The starting design is a 65-residue helical minibinder modelled against a DUF2913 family protein from Enterobacteriaceae. Its third helix lies along the target and supplies most of the interface, with a little help from the other two.

Target sequence: MIILTGCVAETAQQNGQALSPLSTHAFLLRWLTVAYKQKRFPRTIAYDIEGLLTLGRNKGLAASLLNRLEYLWNSCTGPVSVQSDLYQLTYAIEQLKPQGWVKAVVSDGDWNNEALLVQEYSDTNALLVKKSALTHGFSDEGKLIAPIEFLVTDDLSSCMAVFQTHALPAVVLKPDRIAIQP

Starting design: MEKLKEKFKEAIKKLAKKLSKNELDELLDFVKKSIEEKNYDNAFHIIIIYLYLFLKRQRKKLFSF

Here is the predicted structure of the unmutated complex.
């Protein structure tokens, strides 16, 4: 948090800019645009940067570019309690696996046949999630932005307890279904 | 400066293939060195790369079996 904010402040001051919400946005947008055009980012993240630029151009201050970067920074360096929703879900699943749980990211086609899915995993604790829901449930920075539903084949209460321990906004929808909601 | 830039380019090439925690931690070393040199523009550049490579690693882990 302090390191990222400090680097932005020092870089802006080196370019003669006063720090305000508007001037910080303008600096970030210009800096990222120049760096992107100069191909200073590896190809593996180039589309993520392009998405951030598009957001900044379309929404201005409402894009909250610095806050998005700080959110991501906290997920990489901060205590677990401030890490992103994407990390919290990942950690919750990693806690469940040693307890005998299996995670399955299910194709959208297979998801439409719930009876076969439940039958296929009926002998184990399984946490099933639709691929598109997982893909579109998180912002580019890993914040939950749409509900994600999970089919739970056995001990739903244990799964709920783990999700709640990781501060996921989990609710029970049905006896075999949990959702995390933004 | 040129030697540090070549080490940084080499680290990025390795990260593009593996996205390992060890290679991500090497980027944090480059951030520390850039801040020690008061090259905050370079530090910010490396931080952005670090954040999005780390995010991509976590997405990859979440989508795998």

Nothing here has been made or tested in a lab; all structures and binding effects are predictions.

At the beginning of the third helix, the binder's Asp41 and His45 meet the target's Trp31 and Arg40. A largely hydrophobic stretch follows, from Phe44 to Leu55, and near the far end Leu62 and Phe63 rest against the target's Leu134. Each step makes one edit to the parent sequence, meaning the best design so far, and only an improvement is carried forward.

Problem: What does L62Y do near the end of the third helix?

Solution: The predicted effect is strongly negative. Leu62 nestles among the target's Leu86, Leu89 and Leu134, and its backbone hydrogen-bonds to Lys103. Tyrosine touches only Leu86 and Thr90, and the binder's Ser64 also loses its backbone bond to Lys103. The larger, polar-tipped ring probably fits this leucine-lined site poorly and displaces the binder's tail.

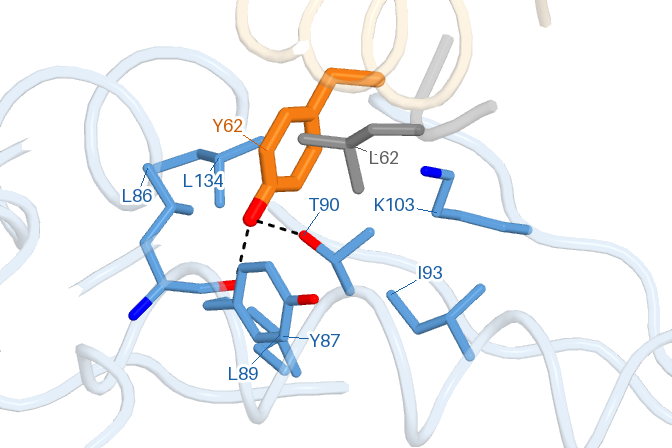
L62Y with the target's Leu86, Leu89, Lys103 and Leu134, showing the old side chain in gray, the new one in orange and target residues in blue. These views use one predicted model apiece and draw its polar contacts as dashes; the text counts only contacts that most of the models share.

Problem: How does K38S fare in the loop before the third helix?

Solution: Its predicted effect is negative. Lysine and serine both just graze the target's Gln14, and the binder's Tyr40 gains a contact with Cys7. These contacts do not explain the setback.

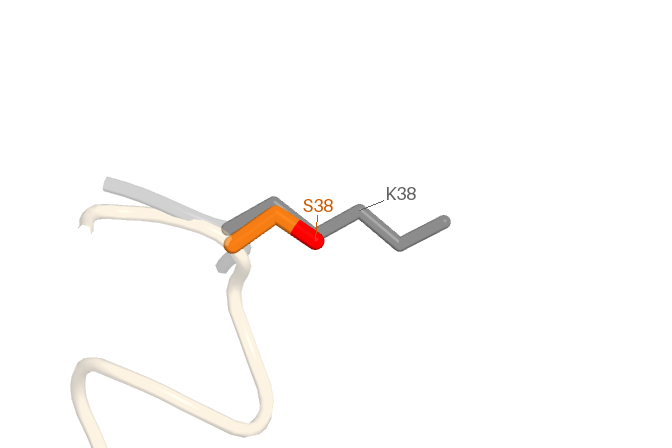
K38S, with no target residue near enough to be drawn.

Problem: What happens with I48V, midway along the third helix?

Solution: The predicted effect is about neutral, so the parent sequence stays. Ile48 touches the target's Phe41 and Leu69, while valine, one carbon shorter, reaches only Phe41. The Leu69 contact from this position appears dispensable.

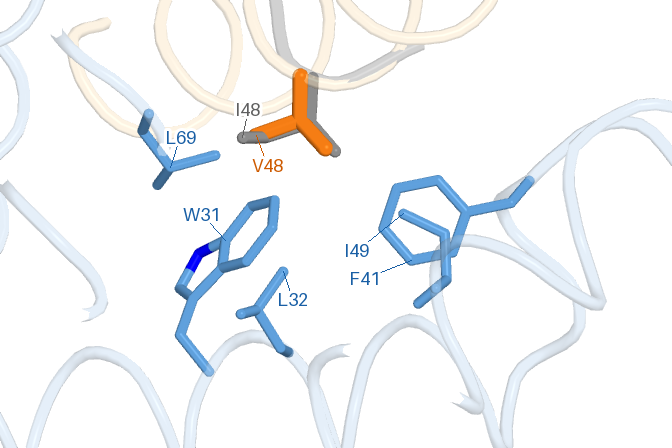
I48V with the target's Trp31, Phe41 and Leu69.

Problem: What follows from D41V, early in the third helix?

Solution: Here the predicted effect is strongly negative. Asp41 forms a salt bridge with the target's Arg40, a hydrogen bond with Trp31 and a backbone hydrogen bond with Thr11. With valine, the binder can no longer be placed reliably. A hydrocarbon side chain can neither pair with a charge nor accept a hydrogen bond, which likely contributes.

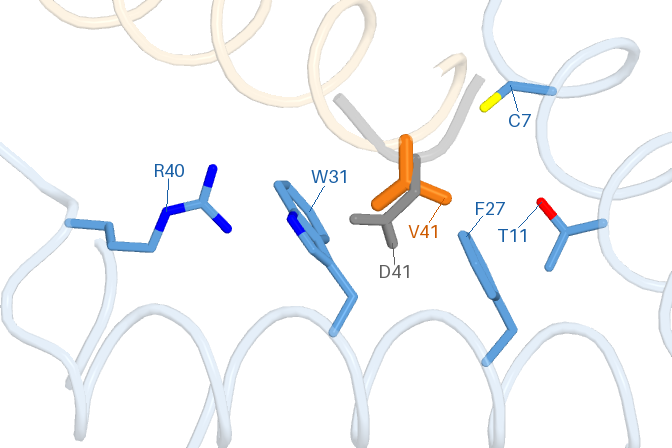
D41V with the target's Thr11, Trp31 and Arg40.

Problem: And what about D41S at the same position?

Solution: This too has a strongly negative predicted effect. Serine keeps the hydrogen bond to the target's Trp31 but loses the Arg40 salt bridge, and neither it nor the binder's Tyr40 retains a backbone bond to Thr11. Polarity alone seems insufficient, and aspartate's charge probably matters.

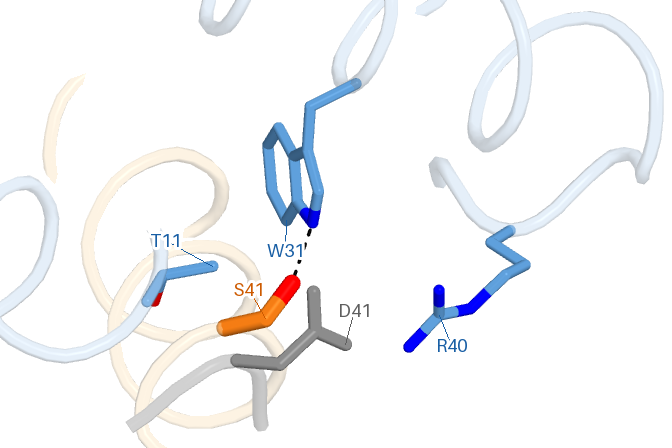
D41S with the target's Thr11, Trp31 and Arg40.

Problem: How does position 62 respond to L62F?

Solution: The predicted effect is sharply negative. Leucine's fit against the target's Leu86, Leu89 and Leu134 gives way to an uncertain binding position. Phenylalanine lacks tyrosine's hydroxyl, so the difficulty common to both is probably the bulky, flat ring.

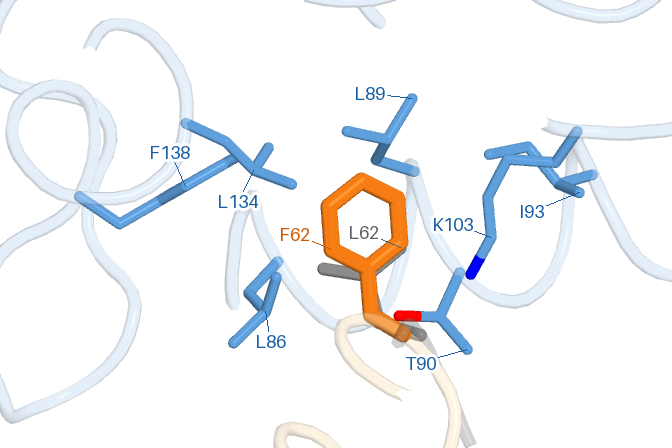
L62F with the target's Leu86, Leu89, Ile93 and Leu134.

Problem: What comes of F54L, further back along the helix?

Solution: A large negative effect is predicted. Phe54 lies against the target's Cys76 and Tyr87, whereas the leucine variant has no dependable placement. Leucine is also hydrophobic, so this site may need the breadth of an aromatic ring.

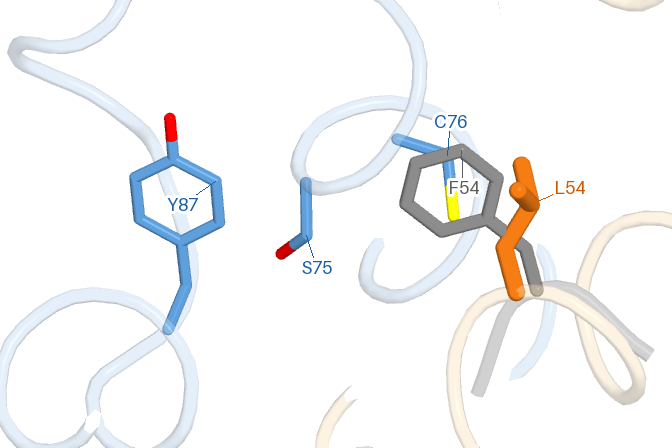
F54L with the target's Ser75, Cys76 and Tyr87.

Problem: What does K56L change, two residues along?

Solution: The predicted effect is strongly negative. Lys56 touches Thr44, in a target loop, and hydrogen-bonds to its backbone. Leucine keeps the touch without the bond, and the binder's Leu55 loses contact with Glu141. With the target's Asp48 nearby, a flexible, positively charged side chain may suit this spot better.

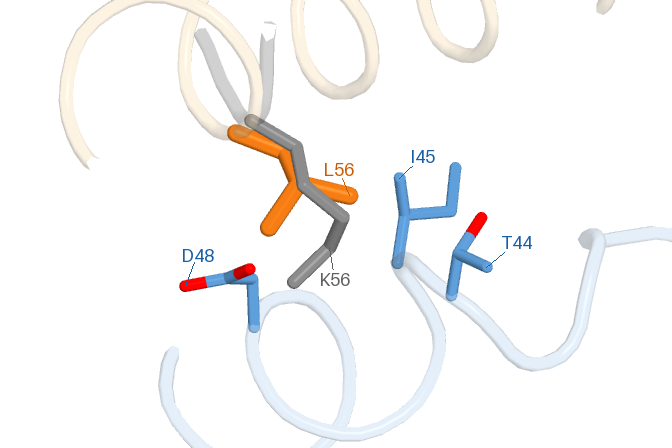
K56L with the target's Thr44, Ile45 and Asp48.

Problem: How does the middle of the helix take L51F?

Solution: For this edit the predicted effect is heavily negative. Leu51 fits against Leu72, Trp73 and Cys76 on a target helix. With phenylalanine, the arrangement of the complex becomes uncertain, plausibly because the ring needs more room than this site offers.

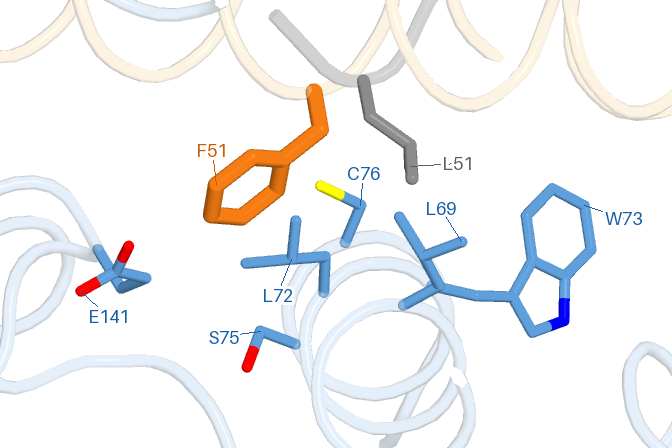
L51F with the target's Leu72, Trp73 and Cys76.

Problem: Back at position 41, what does D41I do?

Solution: Its predicted effect is strongly negative. As with valine, no reliable complex emerges to replace aspartate's bonds to the target's Thr11, Trp31 and Arg40. Valine, serine and isoleucine all lack the negative charge, which strengthens the inference that it helps anchor this end.

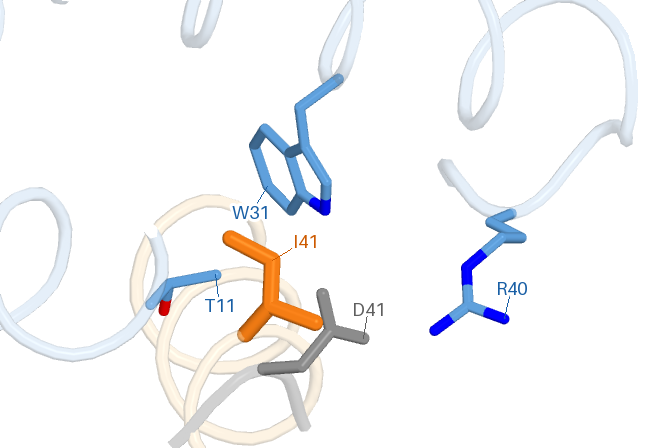
D41I with the target's Thr11, Trp31 and Arg40.

Problem: One turn further on, what is the result of F44Q?

Solution: The predicted effect is large and negative. Phe44 sits in a hydrophobic patch formed by the target's Leu4, Val8, Leu28 and Trp31. Glutamine leaves the binder's position unresolved, probably because a polar amide is a poor substitute for a ring in such oily surroundings.

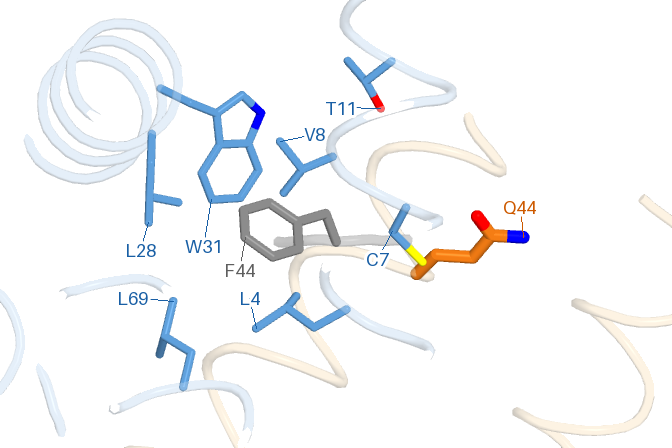
F44Q with the target's Leu4, Val8, Leu28 and Trp31.

Problem: Where does I47V leave the design?

Solution: The predicted effect is strongly negative. Ile47 spans the target's Leu4, Cys7 and Trp73, but valine reaches only Trp73. The binder's Phe44 picks up Cys7, while Tyr40 loses its backbone bond to Thr11. The trim that was tolerated at position 48 is costly here, perhaps because isoleucine's reach ties two target helices to the binder.

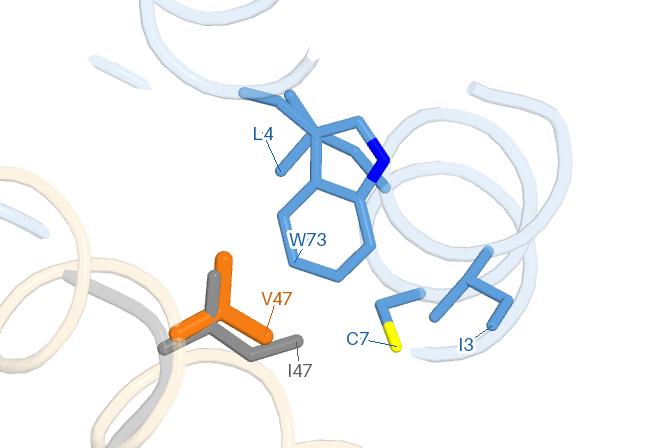
I47V with the target's Leu4, Cys7 and Trp73.

Problem: What does Q58M do in the later part of the helix?

Solution: The predicted effect is positive, and this variant becomes the parent sequence. Gln58 touches the target's Leu86 and Tyr87, while methionine lies against Tyr87, Thr90 and Tyr91. Its flexible, nonpolar chain likely suits the tyrosine rings better than an amide does. The binder's Leu55 also gains a backbone hydrogen bond to Tyr87, and Lys61 a salt bridge to Glu94. In exchange, Leu51 loses Cys76 and Lys56 loses its bond to the Thr44 backbone, so that bond alone is unlikely to explain the K56L result.

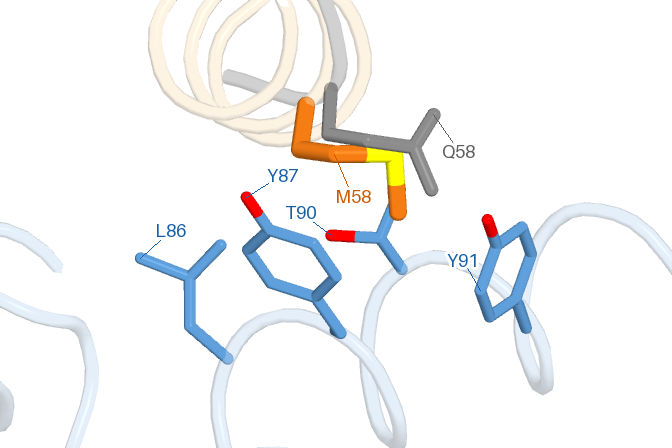
Q58M with the target's Leu86, Tyr87, Thr90 and Tyr91.

Problem: With Met58 in place, how does F63I fare?

Solution: A strongly negative effect is predicted. Phe63 rests on the target's Leu134 and Thr135, whereas isoleucine merely brushes these and their neighbors. Some contacts form elsewhere, but the binder's Lys61 loses its Glu94 salt bridge and Leu62 slips off Leu86. The ring probably provides the reach needed to seat the end of the helix.

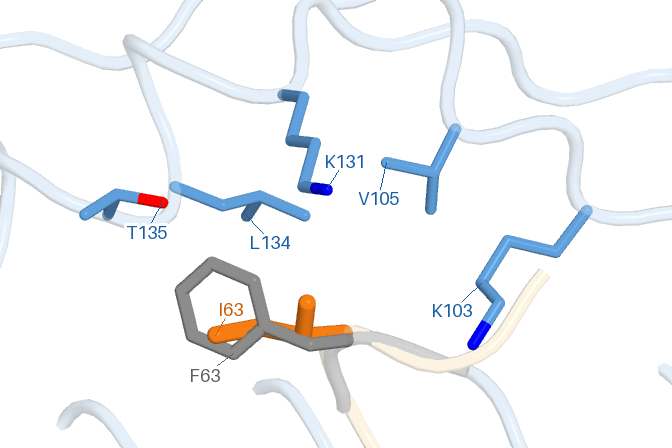
F63I with the target's Lys103, Val105, Lys131, Leu134 and Thr135.

Problem: What happens with A43L, near the start of the third helix?

Solution: The predicted effect is sharply negative. Ala43 only skims the target's Cys7, and leucine makes no consistent target contact. The binder's Ile35 loses Cys7 and Tyr40 loses Glu10, while its Met1, Leu4 and Ala11 newly meet the target. This suggests that the added bulk rearranges the binder or how it sits.

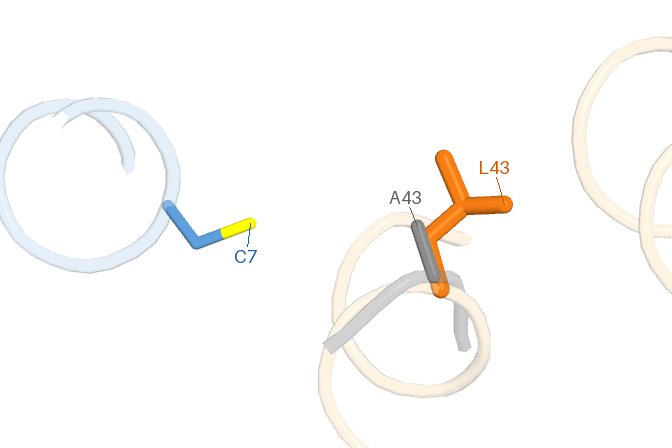
A43L with the target's Cys7.

Problem: Returning to the loop, what does K38G do?

Solution: Its predicted effect is positive, so Gly38 joins Met58 in the parent sequence. Where lysine only grazes the target's Gln14, glycine makes a backbone hydrogen bond to it. The binder's Tyr40 gains Cys7, but it does so with serine too, so that is unlikely to be the reason. Glycine may allow a turn geometry that lysine and serine adopt less easily, although serine was tried in an earlier parent sequence.

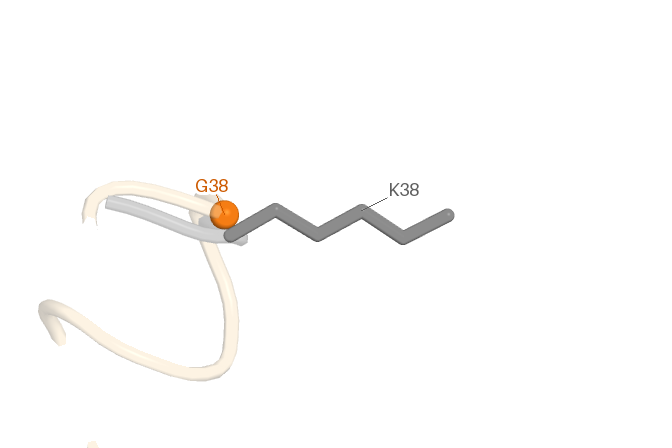
K38G, with no target residue near enough to be drawn.

Problem: What is the effect of H45E in the third helix?

Solution: The predicted effect is strongly negative. His45 lies against the target's Trp31, Arg40 and Phe41, hydrogen-bonding to both the side chain and backbone of Arg40. Glutamate makes a salt bridge with Arg40 but gives up Phe41 and the backbone bond. Despite gains around the binder's Leu55 and Lys56, its Tyr40 and Asp41 lose contacts with Thr11, and Ile47 loses Cys7. Histidine's mix of ring packing and hydrogen bonding seems worth more than another charge pair.

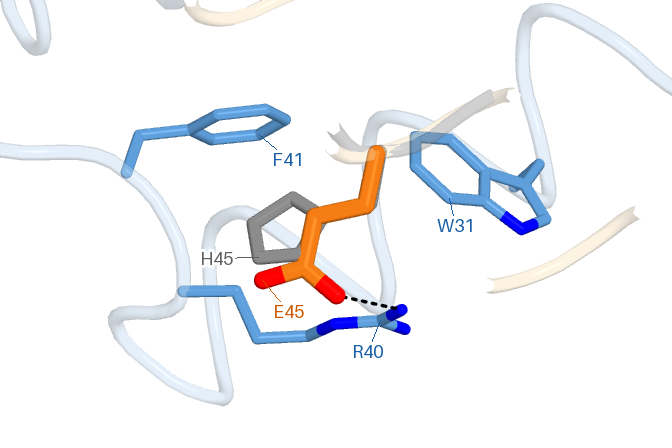
H45E with the target's Trp31, Arg40 and Phe41.

Problem: How does Y50I play out in the middle of the helix?

Solution: The predicted effect is large and negative. Tyr50 leans on the target's Trp73 and Cys76, while isoleucine holds no lasting contact, probably because it is too short. The disturbance spreads, with the binder's Gly38 losing its bond to Gln14 and His45 a hydrogen bond to Arg40.

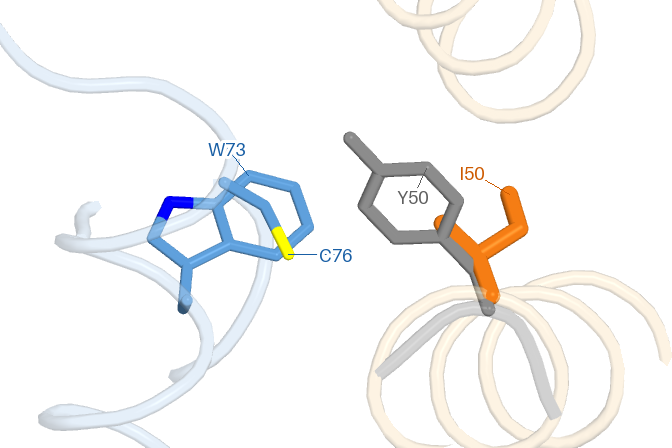
Y50I with the target's Trp73 and Cys76.

The best design overall carries K38G+Q58M. Its interface is modelled with confidence, and its predicted binding is much better than that of the starting design.

Final design: MEKLKEKFKEAIKKLAKKLSKNELDELLDFVKKSIEEGNYDNAFHIIIIYLYLFLKRMRKKLFSF

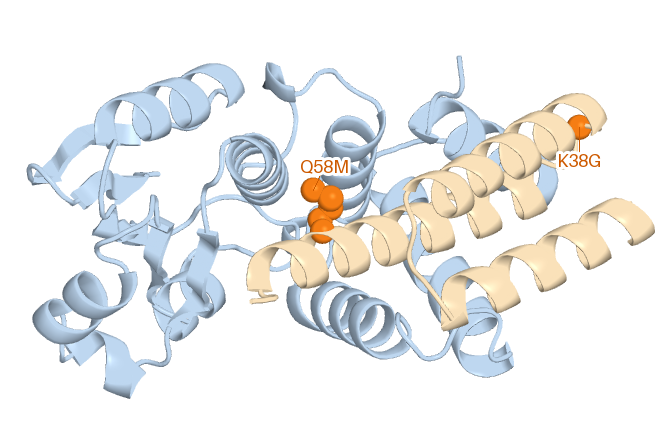
The final complex, with the target in pale blue, the binder in pale orange and the positions that differ from the start as orange spheres.

For this target, the predictions favor a long helix with closely fitted hydrophobic side chains and a polar anchor at its start. That anchor is the binder's Asp41 and His45, facing the target's Trp31 and Arg40. Just before it, glycine at binder position 38 offers a backbone bond to the target's Gln14, and position 43 does better small.

Along the helix, the predictions favor aromatic rings at binder positions 44, 50, 54 and 63, facing the target's Leu28 and Trp31, Trp73, Tyr87 and Leu134, respectively. They prefer isoleucine at 47, leucine at 51 and 62, lysine at 56 beside the target's Thr44 loop, and methionine at 58 against the target's Tyr87 and Tyr91. Position 48 accepts isoleucine or valine.

The changes they warn against are removing the charge at 41 or 56, putting rings in the leucine sites, trading the aromatic residues for smaller side chains, shortening Ile47, and giving up His45 for an extra salt bridge.